# Shaping a nanobody to the surface of MabA

The surface this nanobody covers is built from loops near the target's N-terminus, part of a strand, the ends of two helices and a glycine-rich turn. It belongs to the 3-oxoacyl-[acyl-carrier-protein] reductase MabA of Nocardia flavorosea, and the sequence shown may be just one domain of that protein.

Target sequence: MTGTRLAGKTVLVTGVGQGIGRGTALALAKEGAQVVLCGRTKSKCDAVVGEFESFGGVGLSLACDVANRADVDRTVAAAVEHFGALDGLVNNAAGSVHRLLADTTDEDVD

Starting nanobody (VHH, 112 residues): EVQLVESGGGLVQAGGSLRLSCVASGITISNLYLAWYRQPPGNERDWVATIFRERLNYADSVKGRFTVSRDNAKNTLYLQMNSLEPEDTATYYCWDNRRNIWGQGTLVTVSS

The two are predicted to dock like this:
Amino acid sequence: MTGTRLAGKTVLVTGVGQGIGRGTALALAKEGAQVVLCGRTKSKCDAVVGEFESFGGVGLSLACDVANRADVDRTVAAAVEHFGALDGLVNNAAGSVHRLLADTTDEDVD
Amino acid sequence: EVQLVESGGGLVQAGGSLRLSCVASGITISNLYLAWYRQPPGNERDWVATIFRERLNYADSVKGRFTVSRDNAKNTLYLQMNSLEPEDTATYYCWDNRRNIWGQGTLVTVSS
């Protein structure tokens, strides 16, 4: 693990497979993020979380069809139960990358 | 008010053993993402071991020789170091991921 810029942050990465999703997940974990990976094939997500072990990263892998509300709800609940928060999202499932980094604070801004 | 304090470092012969302690105050360490790092003289900090909930992970260079554990009743993280080698010489730090807090470190010197 080469940095701590994202220490304490929990980030969900969707649509994990080969390529960008894996690279993004590894980069986040190397900066100290707790990374939740989901995709339709759990074993591919498991493999990526296994790569975190070589540098002390921490992750959670889940099978999740992002088009299925129940799968998404279960994934979010698991992330919060396991890591205590969900601070951001990287969405790779539709072939595009959407990044939402939210500061999880006690304050509501709206 | 949150502190991590390492202890247990010292001078030891190659092949020897030491147990490091990291006592936490101001937080409860159960289930936290905690790690041991070490900084060899003149080098960057290197990851040694991680504990998160029931998962334990180790750097390849220490697998089979080092064991990380925690005692929730004593609010203490441990690193048991066996079969020490001169290359293990470093200042050892504990780290809390959630708050990005480091201890002050404890020096381990392994002589040949």

All structures and binding effects here are predicted by computation, and none is measured in a laboratory. Residues are numbered sequentially along each chain, not by an antibody scheme. Each candidate is made from, and compared with, the best design so far, called the current lead.

## The binding loops and the helix end at target H82

What follows from F52→L in the binder's CDR2, where the ring rests against target V58, H82 and F83? The candidate scores below the starting design. Leucine still reaches V58 and F83 but misses H82, and a new salt bridge from binder R55 to target E53 does not compensate. The smaller side chain probably covers too little of this patch.

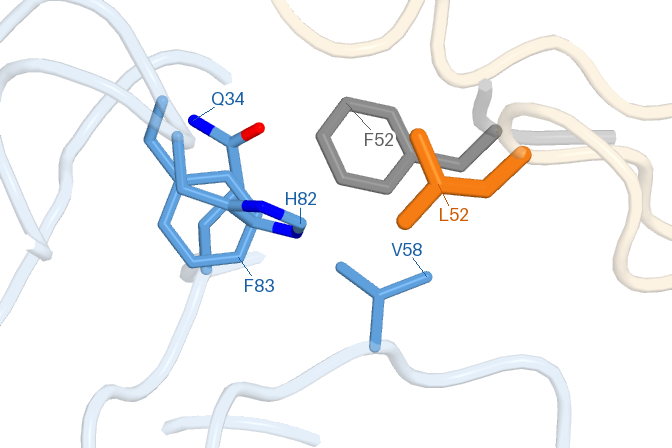
F52→L beside target V58, H82 and F83, with the old side chain in gray, the new one in orange and target residues in blue. Each close-up shows one of several predicted models, with close polar atoms joined by dashes; the text goes by what most predictions agree on, which may be fewer bonds.

Binder N97, in CDR3, touches target A7, pairs backbone to backbone with G8, and hydrogen-bonds through its side chain to the backbones of G8 and G32. How does N97→Y fare? It is predicted to be severely damaging. No reliable bound arrangement emerges, so a poor fit for the bulky ring is only a guess.

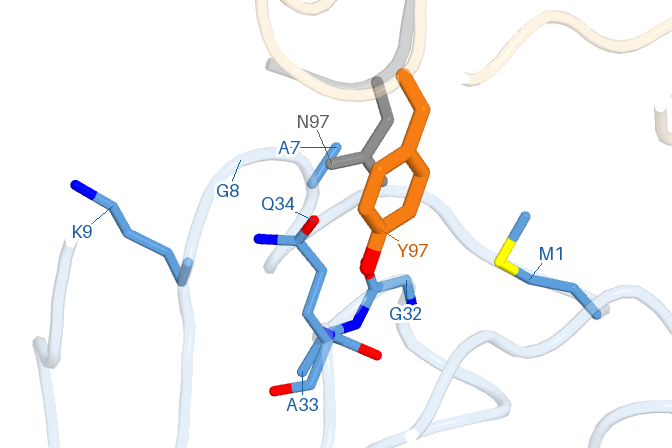
N97→Y with target A7, G8, G32 and Q34.

Binder Y33, in CDR1, lies against target Q34 and V58 and hydrogen-bonds to the G56 backbone, while binder W95, in CDR3, touches target T4. What does Y33→I + W95→T do? The candidate scores far below the current lead and cannot be placed on the target with confidence. Losing both aromatic surfaces may be the cause, but the effects of the two changes cannot be separated.

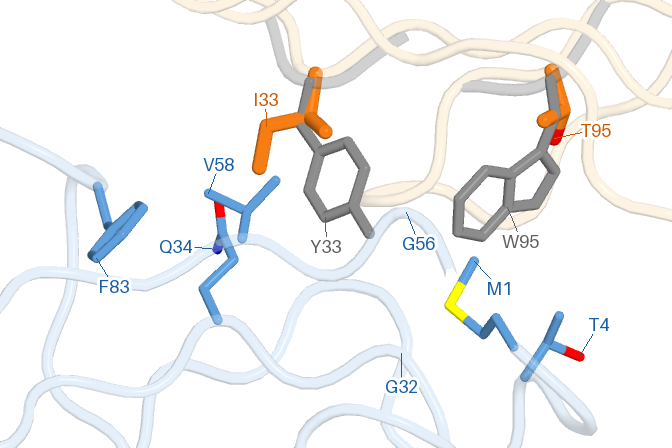
Y33→I + W95→T laid onto the earlier design's pose, near target T4, Q34, G56 and V58.

What about R53→K in CDR2, where arginine leans on target H82 and hydrogen-bonds to its backbone? This candidate is predicted to bind better and becomes the current lead. Lysine keeps the positive charge and the same interactions, so the contacts do not explain the gain.

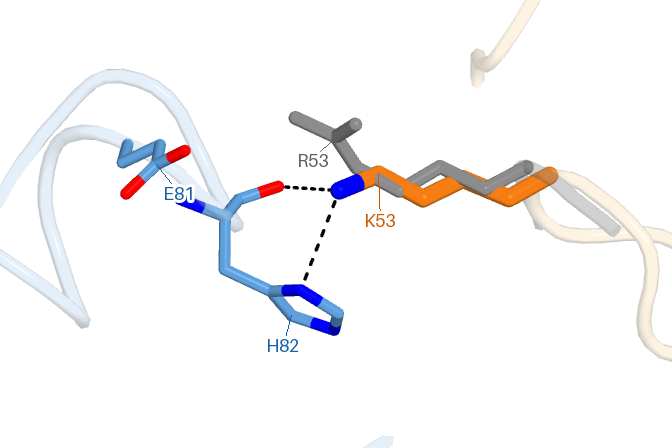
R53→K next to target E81 and H82.

How does Y33→R compare, given the tyrosine's contact with target Q34 and V58 and its bond to the G56 backbone? It is inferior by the score. Arginine bonds to the backbones of target G32 and G56 and still touches V58, but the Q34 contact goes, as does the bond from binder T50 to G56. A flat ring seems to suit this surface better than a flexible, charged chain.

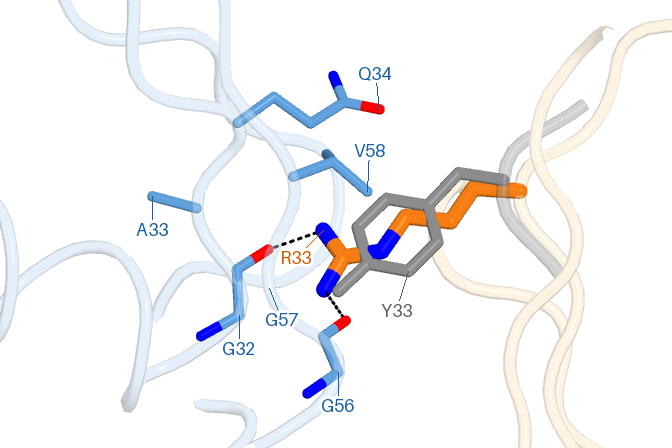
Y33→R among target G32, Q34, G56 and V58.

Binder K53 sits against target H82 and bonds to its backbone. What happens when K53→E reverses the charge? The change is expected to hurt. Glutamate bonds to the histidine side chain instead, and neither it nor binder F52 now packs against that residue. A likely reason is that lysine and arginine can donate a hydrogen bond to a backbone carbonyl, whereas a charged glutamate cannot.

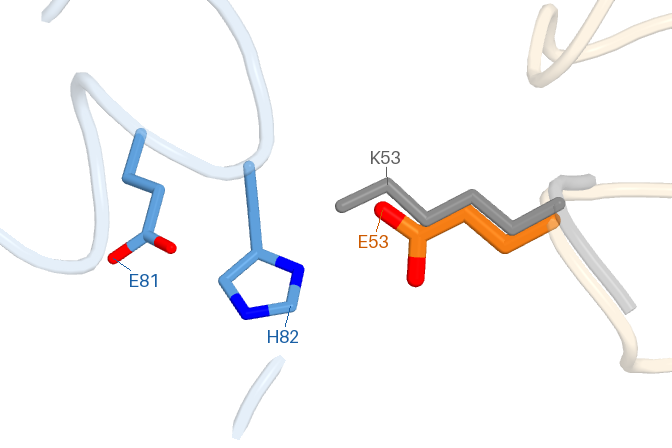
K53→E next to target E81 and H82.

## The loops around target G8 and G56

N97→Q lengthens the binder amide that touches target A7 and bonds to the G8 and G32 backbones. What does the extra carbon do? The candidate is predicted to bind worse. Glutamine keeps the A7 contact, the G32 bond and the backbone pairing with G8. It also reaches target Q34, and binder T50 gains packing against target G56. The side-chain bond to G8 is gone, however, which suggests that the amide now sits out of register.

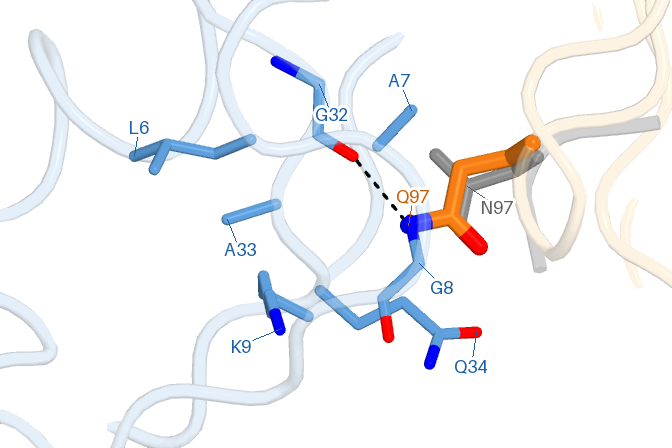
N97→Q with target A7, G8, G32 and Q34.

Binder N57, in CDR2, rests against target E53. What is the effect of N57→L? It is predicted to be advantageous, and the candidate becomes the current lead, carrying K53 and L57. Leucine keeps the contact with target E53 and adds G56, while binder R45 comes to touch target M1. Glycine leaves its backbone exposed, and a nonpolar side chain plausibly covers that surface well.

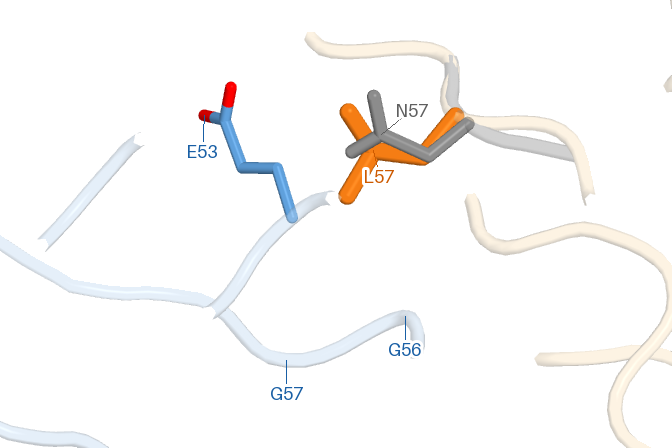
N57→L beside target E53, G56 and G57.

In CDR3, binder R98 only grazes target A7 and G8, while binder N100 touches A7 and hydrogen-bonds to target T4. Where does R98→Q + N100→L land? It scores far below the current lead, and the way it would sit on the target is uncertain. Leucine cannot make the side-chain bond to T4, which may matter, but the simultaneous loss of charge at position 98 could also contribute.

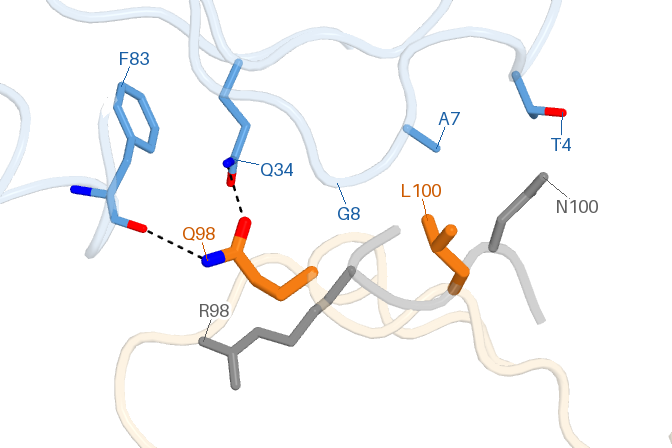
R98→Q + N100→L near target T4, A7 and G8.

What comes of Y33→D, which puts a short acid in place of the ring that meets target Q34, V58 and the G56 backbone? The candidate is predicted to bind worse. Aspartate only brushes Q34 and V58 and makes no bond to G56, and binder R45 leaves target M1. The side chain is probably too short to do the tyrosine's work.

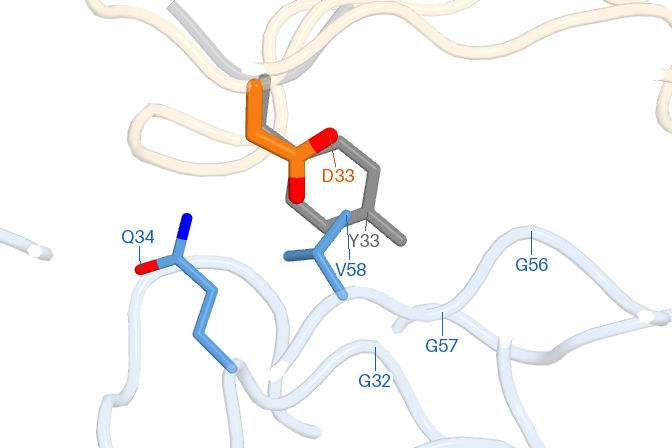
Y33→D among target Q34, G56 and V58.

N97→L swaps the binder amide that bonds to target G8 and G32 for a nonpolar group of similar size. How does it score? It falls far below the current lead. The backbone pairing with G8 survives, but the side-chain bonds vanish and leucine touches target V58 instead of A7. Binder Y33 gains contact with target F83, binder Y33 and T50 lose their bonds to target G56, and binder R45 loses target M1. Such widespread rearrangement suggests that N97 helps position the whole nanobody.

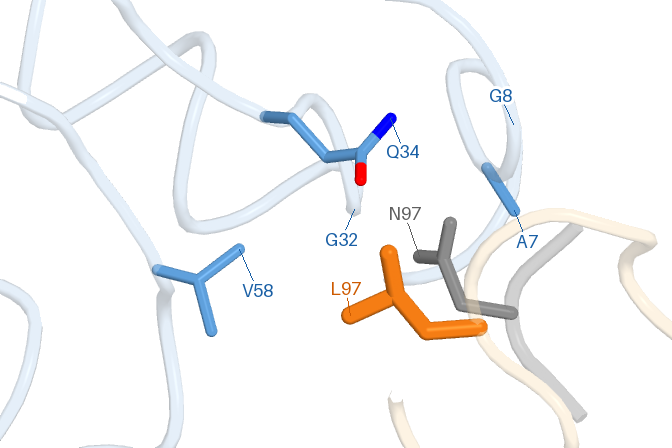
N97→L with target A7, G8, G32 and V58.

## The rim and the patch around target F83

Binder L32, in CDR1, has no lasting contact with the target, and binder R98 just skims target A7 and G8. What does L32→R + R98→K bring? The pair is superior by the score and joins K53 and L57 in the current lead. R32 makes no stable contact either, and K98 only skims G8. Target M1 now touches binder W95 in place of binder R45 and W102. These shifts do not clearly explain the gain, and neither change can be credited alone.

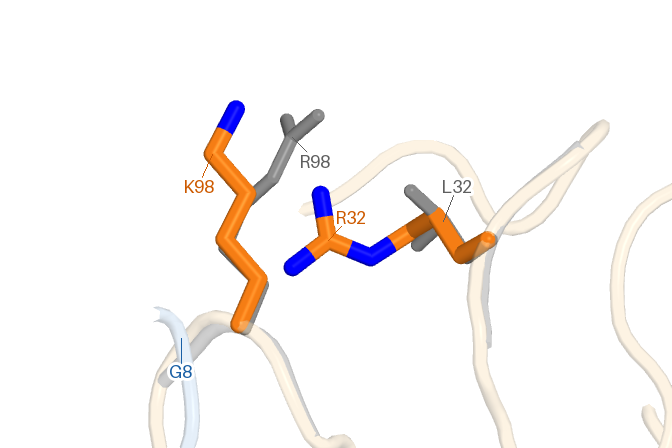
L32→R + R98→K, with target G8 drawn.

And E54→D, which shortens a CDR2 acid that has no persistent partner on the target? It is predicted to be tolerated, scoring about the same, and the current lead keeps E54. Aspartate finds no regular partner either, which probably accounts for the indifference.

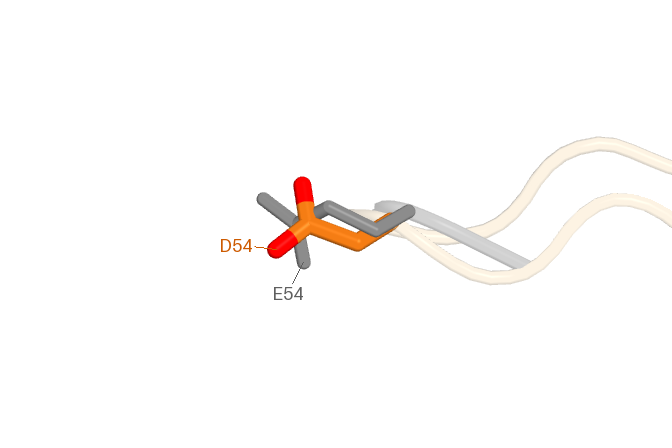
E54→D, with no target residue near enough to be drawn.

What is expected of F52→N, a small polar residue where the binder's ring spans target V58, H82 and F83? The change is predicted to be damaging. Asparagine retains only the contact with V58. Together with the leucine result, this suggests that reaching across the patch takes a broad hydrophobic side chain.

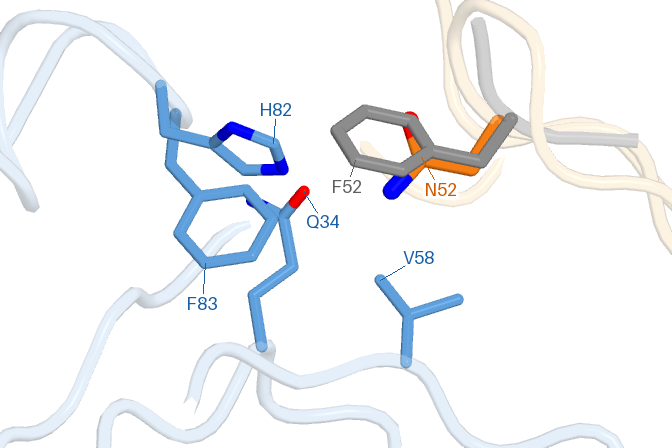
F52→N beside target V58, H82 and F83.

## CDR3 and the target's N-terminal segment

How does N97→S do, with a short hydroxyl replacing the amide that touches target A7 and bonds to G8 and G32? It scores below the current lead. Only the backbone pairing with G8 remains. Serine can form hydrogen bonds, but it apparently cannot reach the asparagine's partners.

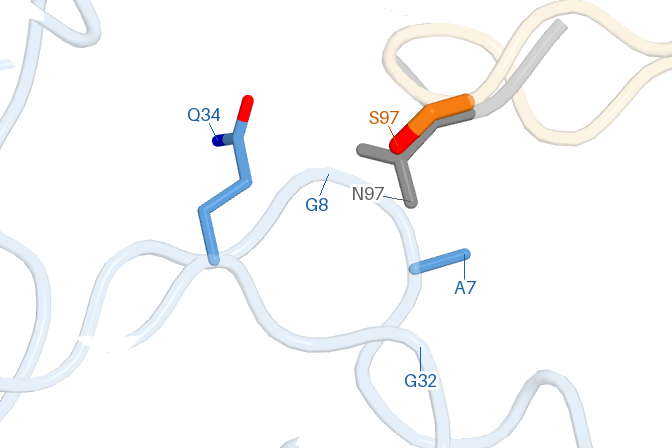
N97→S with target A7, G8, G32 and Q34.

N97→D keeps the shape of the side chain that bonds to the target G8 and G32 backbones and makes it an acid. What results? The candidate is predicted to bind far worse, and no dependable picture of the complex is available. Chemistry offers a possible reason: aspartate lacks the amide's hydrogen-bond donor and would bring a negative charge close to backbone carbonyls.

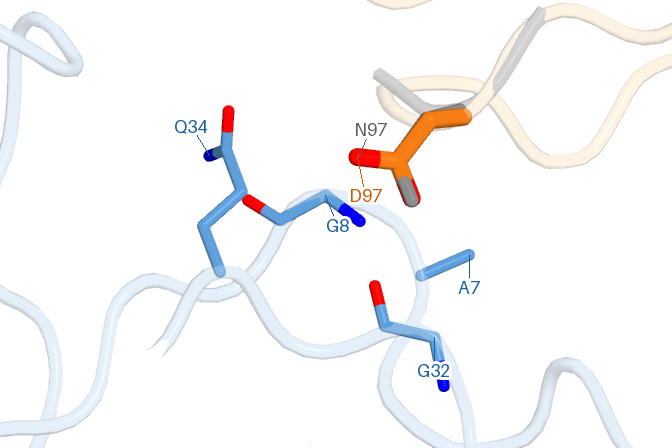
N97→D laid onto the earlier design's pose, near target A7, G8, G32 and Q34.

Binder W95 now lies against target M1 and T4. What does W95→Q do there? It is expected to hurt greatly. Glutamine loses M1 and makes only glancing contact with T4. Because this change comes alone, it points to the tryptophan itself, whose broad ring probably provides a platform for the target's N-terminus.

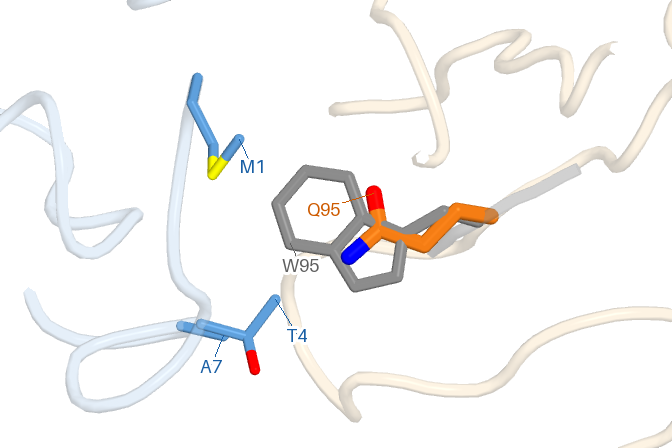
W95→Q near target M1, T4 and A7.

How does N97→Y fare in the current lead, where the asparagine still touches target A7 and bonds to G8 and G32? It is again far inferior by the score. This time the tyrosine can be placed, lying against target A7, G8, G32 and Q34 and bonding to the backbones of K9, G32 and Q34. All its hydrogen bonding to G8 is absent, though, so the particular geometry at that glycine seems to matter more than broad contact.

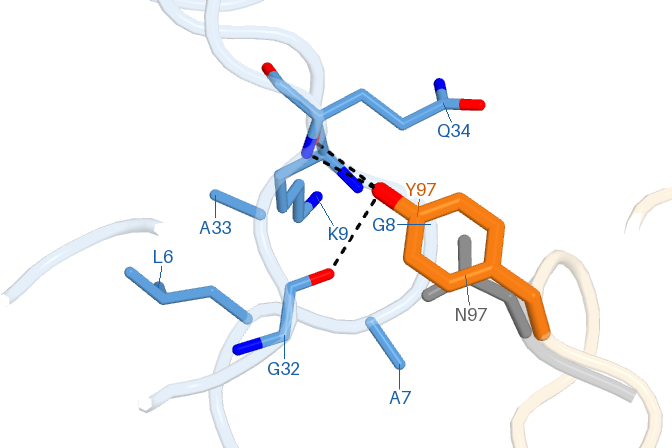
N97→Y with target A7, G8, K9, G32 and Q34.

Binder K98 grazes target G8, while binder N100 touches target A7 and bonds to both the backbone and side chain of T4. What is the verdict on K98→L + N100→H? The candidate scores far below the current lead. Leucine still grazes G8, histidine rests against T4 and A7 without hydrogen bonds, and binder W95 loses target M1. The missing T4 bonds are a plausible cause, although the change at position 98 may share the blame.

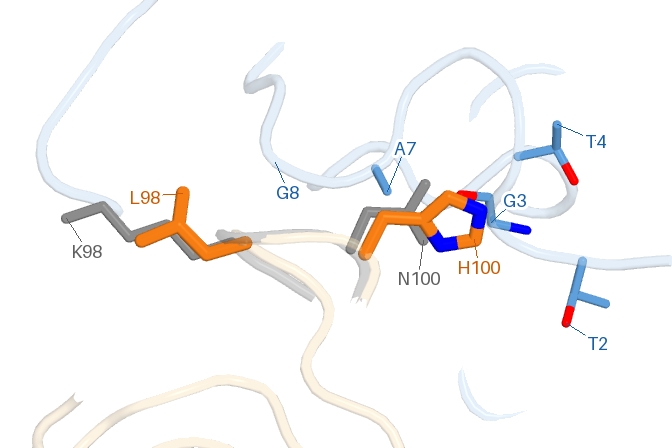
K98→L + N100→H near target T4, A7 and G8.

## The whole interface

The best design overall carries L32→R + R53→K + N57→L + R98→K. It is predicted to bind far better than the starting nanobody, and its interface is modelled with confidence.

Final sequence: EVQLVESGGGLVQAGGSLRLSCVASGITISNRYLAWYRQPPGNERDWVATIFKERLLYADSVKGRFTVSRDNAKNTLYLQMNSLEPEDTATYYCWDNKRNIWGQGTLVTVSS

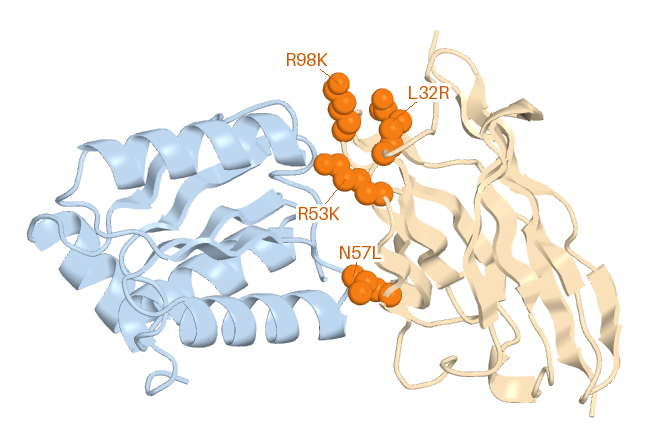
The whole final complex, with the target in pale blue, the binder in pale orange and the side chains that differ from the start as orange spheres.

The predictions favor a binder that offers well-placed hydrogen bonds to the target's exposed backbone, with aromatic side chains alongside. In CDR3 they favor asparagine at 97, bonded to target G8 and G32, over every longer, shorter, nonpolar, acidic or aromatic replacement tried. They also favor tryptophan at 95, against target M1 and T4. Binder N100, bonded to target T4, looks worth keeping, although it is only ever changed together with position 98.

In the other loops, the predictions prefer tyrosine at 33 for target Q34, V58 and G56, and phenylalanine at 52 for target V58, H82 and F83. Position 53 does best with a positively charged donor for the target H82 backbone, lysine ahead of arginine, and leucine at 57 suits target E53 and G56. Binder Y37, W47, T50 and R55 complete the modelled interface, but no candidate tests them.

The changes to avoid are replacing the rings at binder positions 33, 52 and 95, placing acids at 33, 53 or 97, and trading the hydrogen bonds to target G8 for extra bulk. The predictions leave more room at the rim, where aspartate at 54 is neutral and the binder's R32 and K98 are favored as a pair.